# Side-chain swaps in a minibinder against CheW

The binder covers a surface of the Caulobacteraceae chemotaxis protein CheW built mainly from β-strands, with adjoining loops and a short helical stretch. Aliphatic side chains and exposed backbone lie among acidic residues and arginines.

Target sequence: MLISKGDRRELVGFRVGEQAFCIDITSVLEIRGWTPTTPLPRAPDYMKGVVNLRGVVLPIIDLAARLGLPTKEPSARHAIMVVKCGSRTVGLLVEAVSDIVELDDGMRQQTPDMGDDGGPGVIAGIFAVDGEMISLLDLDNVLPPLAEAA

Starting binder, 71 residues: NNKEIKELRKKAKKFMRREFAKIDGPSEQGKVKEESMKFVKSQGLDLSELEQKKVVIRVFLIVFREWAARQ

Computed backbone of the complex, before any changes:
Amino acid sequence: MLISKGDRRELVGFRVGEQAFCIDITSVLEIRGWTPTTPLPRAPDYMKGVVNLRGVVLPIIDLAARLGLPTKEPSARHAIMVVKCGSRTVGLLVEAVSDIVELDDGMRQQTPDMGDDGGPGVIAGIFAVDGEMISLLDLDNVLPPLAEAA
Amino acid sequence: NNKEIKELRKKAKKFMRREFAKIDGPSEQGKVKEESMKFVKSQGLDLSELEQKKVVIRVFLIVFREWAARQ
């Protein structure tokens, strides 16, 4: 299924383990190096904790844990991508941020049905870029829901 | 054009390396990003905010890796 709007999408690429992922660059507010977190009681297992970023409390999601991948102890080479989805702003802890990539629907591959273990929709698509497969994350499904407050 | 953007990236990389040399730890990275955005804007190219952001992100990824490796 090809959807063409005449423009390419620009995405920030990153790695978790050996797997390549990306998210829309318009959702990325900033990228910074790893900073130790303060744990929160009753937080989901993938919630690393919070940091105080210039007076704002920023929740940090361990993206490997959120995706069901092996976790590692963060190091100075790890990065936090500060992202916004709707009214939610969070930090995504990743092993490395790679580059900005450009995608169009012609690069889209058929997505296997791999959402049977409780993660439906965390992958919005898979794309072939320069001989590598890159998974586009669906940030709305990666982040905890907040829309039920209404 | 592409050549002007490549030259901008080279200048921004040199600028950002100097800014990273001024900080003592990861908590000060916000200042580096702020100054780098100002630098990119000051170079006189007619770039959208998104294009400026892309330049800063790409340069940051290179320079941050260099800086982090020395920590």

The binder meets this surface with helices 2 and 3. Each trial is compared with the baseline, the best design so far. All structures and changes in binding are predictions, not measurements.

## Trial 1: Q29N

Q29N, in helix 2, outperforms the starting design by a wide margin in silico and becomes the baseline. Gln29 hydrogen-bonds to the backbone of target Gly33, whereas Asn29 rests against Gly33 and bonds to the Trp34 backbone. Binder Pro26 gains contacts with target Trp34 and Thr35, and binder Glu34 with target Arg54, suggesting that the shorter amide lets the helix settle more closely.

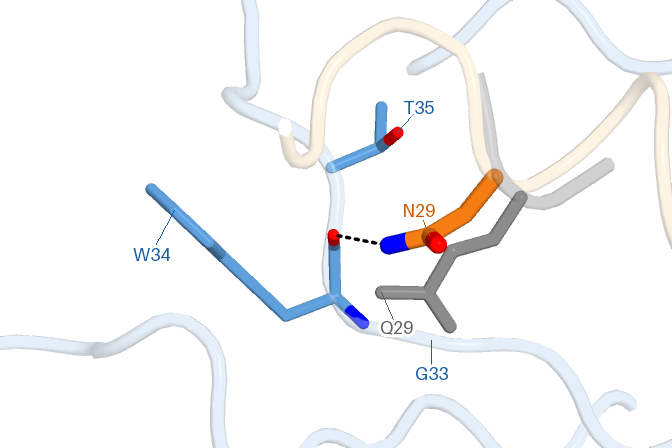
Q29N with the old binder laid onto the new pose, showing the old side chain in gray, the new in orange and target Gly33, Trp34 and Thr35 in blue. Throughout, dashed lines are the polar contacts of just the one model drawn; the discussion ignores those that don't recur across predictions.

## Trial 2: K33F

K33F, also in helix 2, greatly outperforms the baseline in silico and is carried forward. Both side chains lie against target Glu30 and Ile31, but Phe33 gives up a hydrogen bond to the Ile31 backbone. The recent contacts with target Trp34 and Thr35 also lapse. A rigid ring may cover this strand better than a flexible lysine.

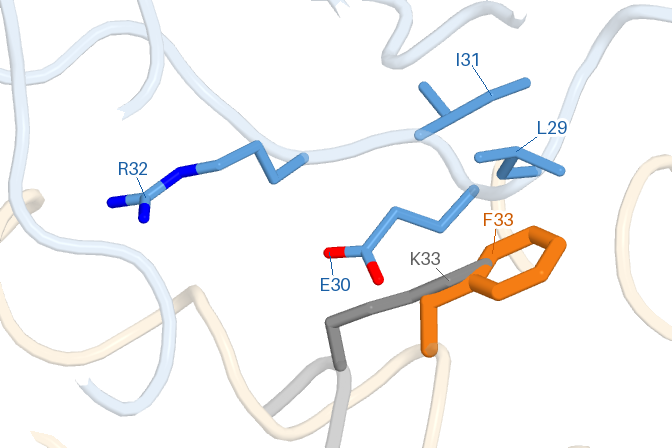
K33F beside target Leu29, Glu30, Ile31 and Arg32.

## Trial 3: F64Q

With F64Q in helix 3, the design underperforms badly in silico. Phe64 sits against target Gly33 and Arg77, while glutamine only grazes Gly33 and Ala76, and binder Phe60 and Ala68 each lose a contact. Glycine leaves its backbone exposed, which probably suits a broad, flat ring.

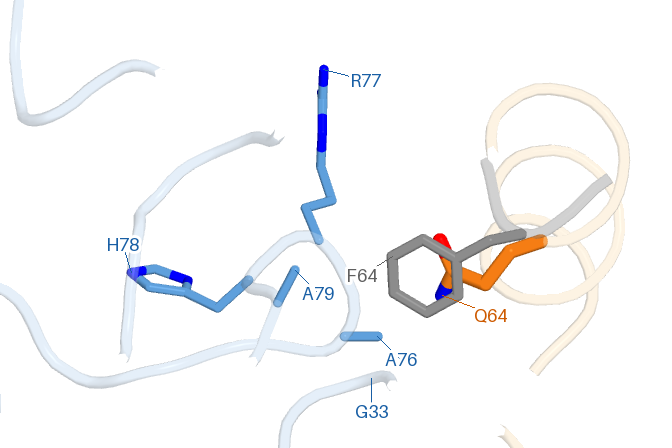
F64Q with target Gly33 and Ala76 to Ala79.

## Trial 4: L61R

The helix 3 swap L61R roughly matches the baseline in silico and is not kept. Contact moves from target Val97 to Ser98 and Asp99. Arginine's reach toward these polar residues may offset the lost hydrophobic contact.

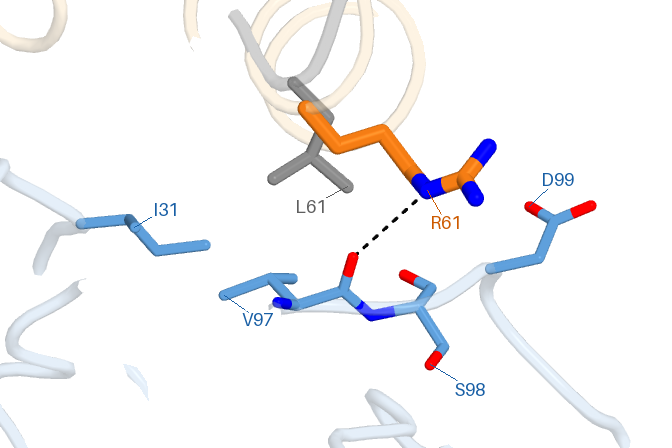
L61R near target Ile31, Val97, Ser98 and Asp99.

## Trial 5: F60N

F60N strongly underperforms in silico. From helix 3, Phe60 spans target Ile31 and Arg32, but asparagine only brushes Ile31. Binder Phe33 also loses Ile31, so the small polar side chain appears to break up a shared hydrophobic cluster.

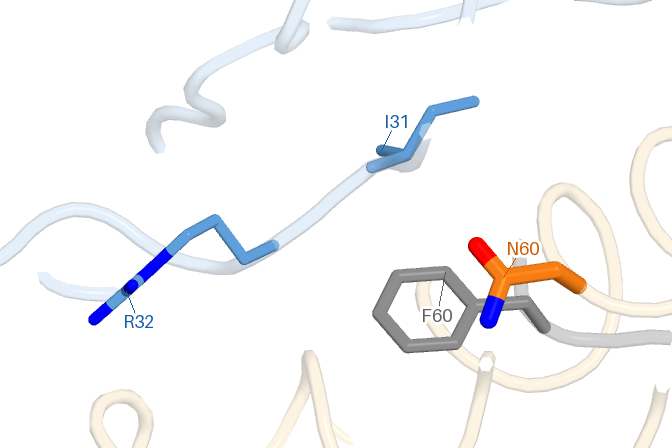
F60N facing target Ile31 and Arg32.

## Trial 6: F33M and R58M

Together, F33M and R58M underperform by a large margin in silico. Met33 keeps target Glu30 but loses Ile31. In helix 3, Met58 forfeits arginine's salt bridge to target Asp99 and most of its contact with Ile100. Either loss could account for the drop.

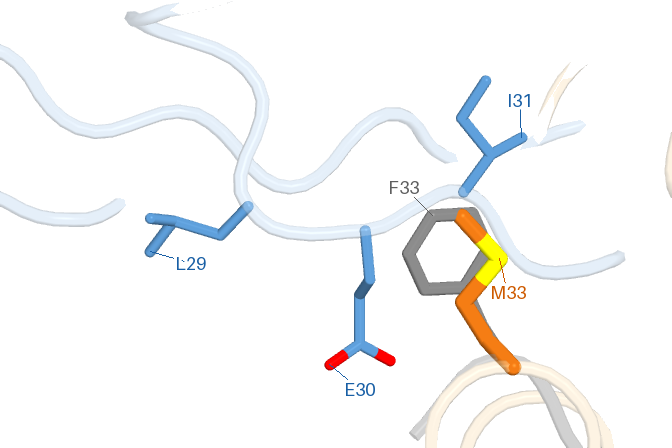
F33M alongside target Leu29, Glu30 and Ile31.

## Trial 7: L50E and L61Y

Pairing L50E with L61Y in helix 3 yields a design that greatly underperforms in silico. Glu50 still touches target Ile25, placing a charge against a hydrophobic side chain. Tyr61 keeps target Val97 and adds Ser98 and Asp99, while binder Phe64 loses target Arg77. The charge, the bulkier ring or both may be responsible.

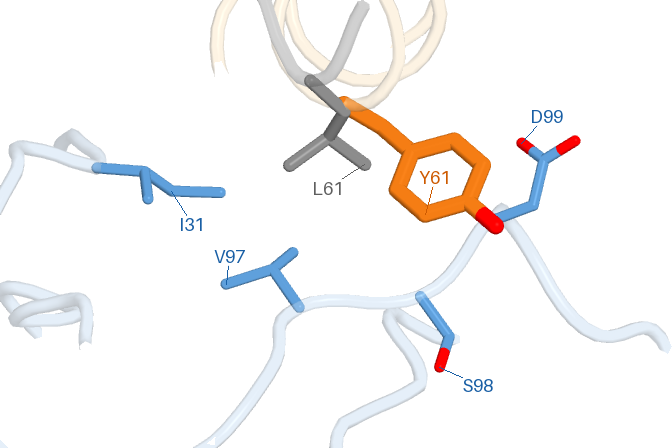
L61Y with target Ile31, Val97, Ser98 and Asp99.

## Trial 8: S27H and R65D

S27H with R65D performs on a par with the baseline in silico, and neither is retained. In helix 2, His27 turns serine's faint contact with target Thr35 into a hydrogen bond. In helix 3, Arg65 only skims target Val97, and Asp65 has no lasting partner. The effects may be small or may cancel.

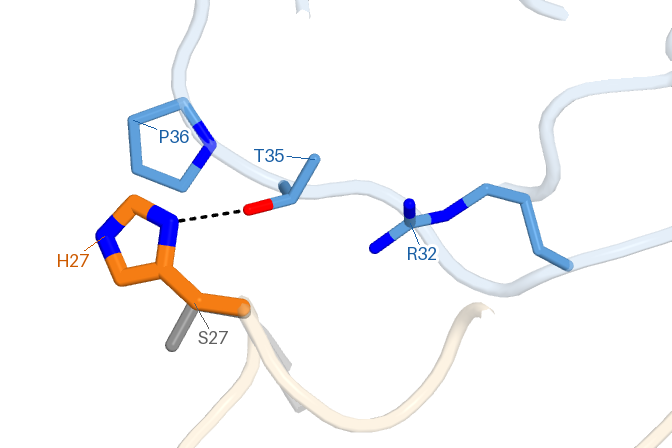
S27H near target Arg32, Thr35 and Pro36.

## Trial 9: F64D

F64D underperforms the baseline in silico. Aspartate loses the ring's contacts with target Gly33 and Arg77 and finds no stable replacement, despite the arginine's opposite charge. As with glutamine, binder Phe60 and Ala68 lose contacts, suggesting that the ring also supports its neighbours.

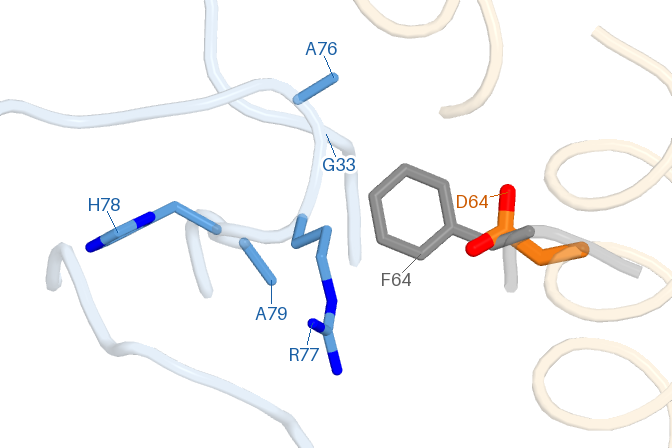
F64D opposite target Gly33 and Ala76 to Ala79.

## Trial 10: E34D and F60I

The combination of E34D and F60I underperforms heavily in silico. In helix 2, Asp34 preserves the salt bridge to target Arg54 but sits near the like charge of target Glu30. Ile60 scarcely reaches target Ile31 and loses Arg32. This echoes F60N, although repulsion at position 34 could also contribute.

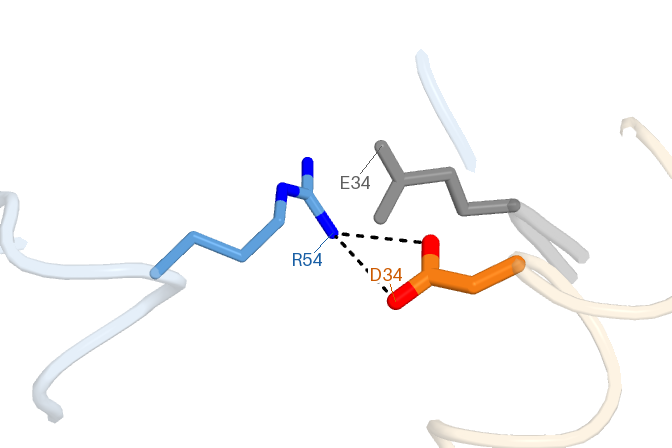
E34D and target Arg54.

## Trial 11: E34I

E34I leaves performance essentially unchanged in silico and is set aside. Isoleucine trades the salt bridge with target Arg54 for contact with target Glu30. Either the bridge adds little or the new packing compensates.

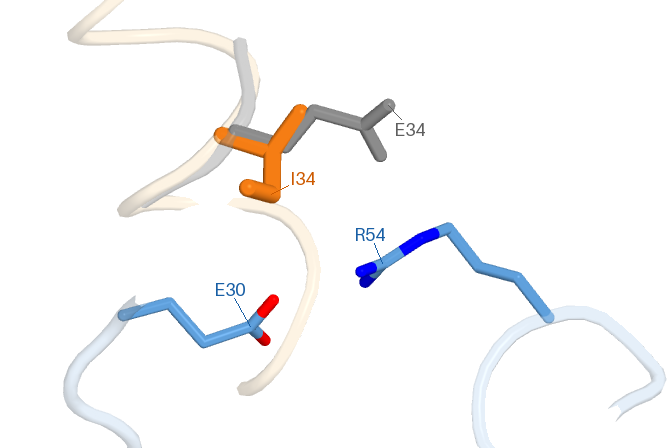
E34I with target Glu30 and Arg54.

## Trial 12: N29H and K53R

N29H and K53R jointly outperform the baseline in silico, and both are carried forward. His29 keeps the hydrogen bond to the target Gly33 backbone and lies against Arg32, to which asparagine was hydrogen-bonded. In helix 3, Arg53 exchanges lysine's backbone bonds to target Ile25 and Val28 for contact with Leu29. Binder Pro26 also settles onto target Gly33, Trp34 and Thr35. Broader packing may explain the gain, but neither swap can be credited alone.

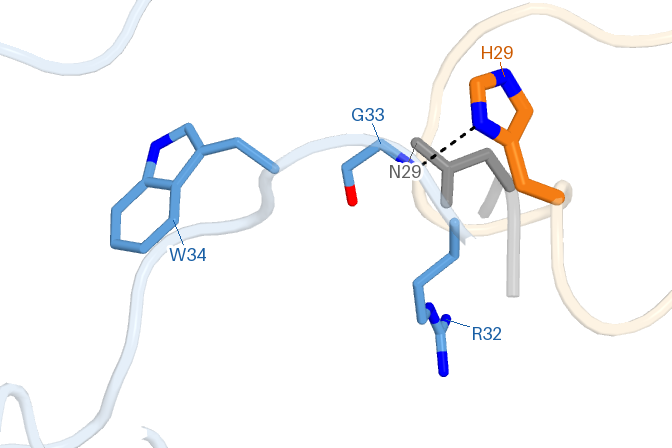
N29H beside target Arg32, Gly33 and Trp34.

## Trial 13: R65W

Against the new baseline, R65W underperforms sharply in silico. Here Arg65 touches target Val97 and Ser98 and bonds to the Ser98 backbone. Trp65 contacts Arg77, Ala96 and Val97 and bonds to the Val97 backbone instead. Binder Leu61 loses target Val12 and Ile100, and binder Phe64 loses Val97, so the bulky indole may dislodge its neighbours.

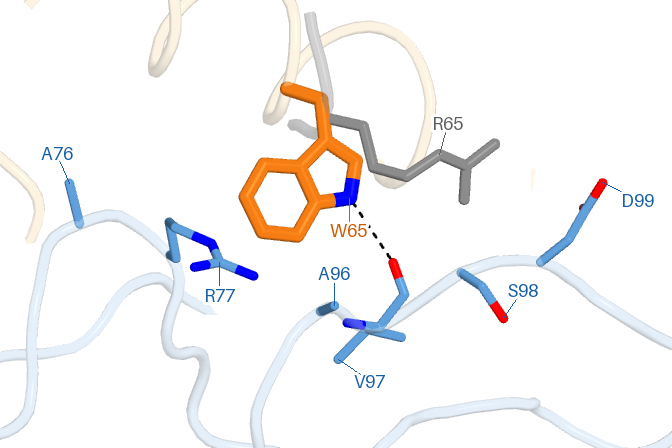
R65W among target Ala76, Arg77 and Ala96 to Asp99.

## Trial 14: I62K

I62K, in helix 3, comes out about level in silico and is not adopted. Ile62 has no persistent target contact, while lysine forms a salt bridge with target Asp99. Binder Pro26 meanwhile loses its contacts with target Gly33 to Thr35, which may cancel any benefit.

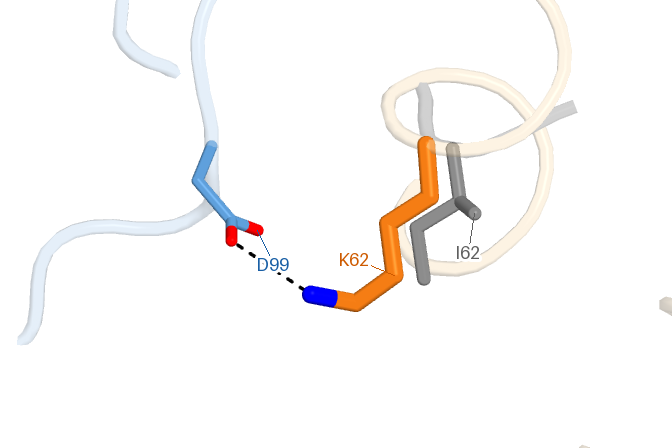
I62K and target Asp99.

## Trial 15: R58Y and W67F

R58Y plus W67F makes little difference in silico, so the baseline stands. Tyr58 retains contact with target Ile100 but lacks arginine's salt bridge, now to Glu10. Further along helix 3, Phe67 loses only a glancing contact with target Ala76. Covering Ile100 may matter more than charge at position 58.

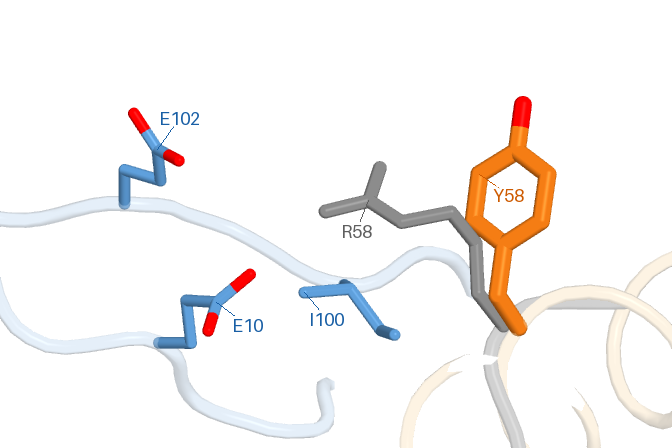
R58Y near target Glu10, Ile100 and Glu102.

## Trial 16: F64L

F64L underperforms by a wide margin in silico. Phe64 contacts target Gly33, Ala79 and Val97 in this baseline, and leucine holds none of them. Binder Phe60 again loses target Arg32. Hydrophobicity seems insufficient without the ring's reach and shape.

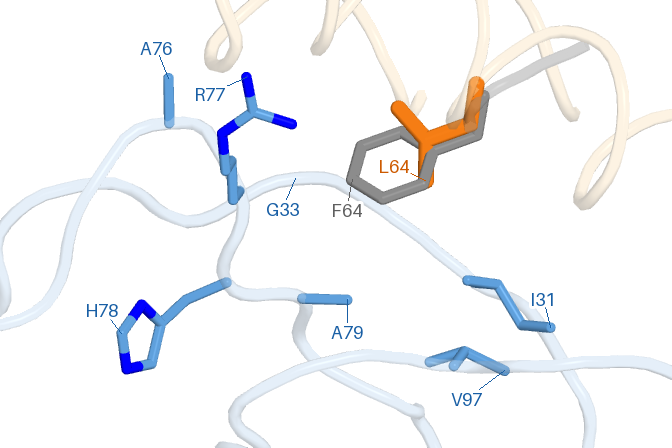
F64L with target Ile31, Gly33, Ala76 to Ala79 and Val97.

## The design carrying Q29H, K33F and K53R

The best design overall comes from trial 12. It far outperforms the start in silico, and its interface is predicted with confidence.

Final sequence: NNKEIKELRKKAKKFMRREFAKIDGPSEHGKVFEESMKFVKSQGLDLSELEQRKVVIRVFLIVFREWAARQ

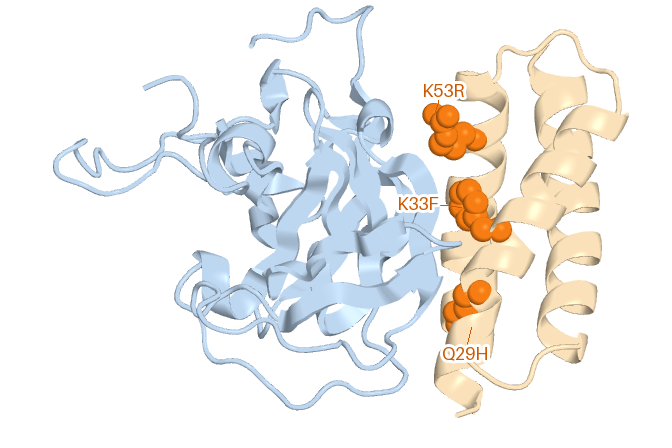
The final complex, with the target pale blue, the binder pale orange and side chains that differ from the start as orange spheres.

## What CheW wants from a binder

The predictions favor an aromatic core over the target strand from Leu29 to Gly33: binder Phe33 on Leu29 and Glu30, Phe60 on Ile31 and Arg32, and Phe64 on Gly33, Ala79 and Val97. Binder Leu50, Ile57 and Leu61 extend this nonpolar face. At position 29, they favor a compact side chain that hydrogen-bonds to target backbone, either asparagine or, better, histidine when paired with Arg53.

Salt bridges from binder positions 34, 58 and 62 appear to matter less for predicted binding, and position 61 tolerates arginine. The predictions disfavor smaller, nonaromatic side chains at positions 60 and 64, tryptophan at 65, and the pairs F33M with R58M and L50E with L61Y.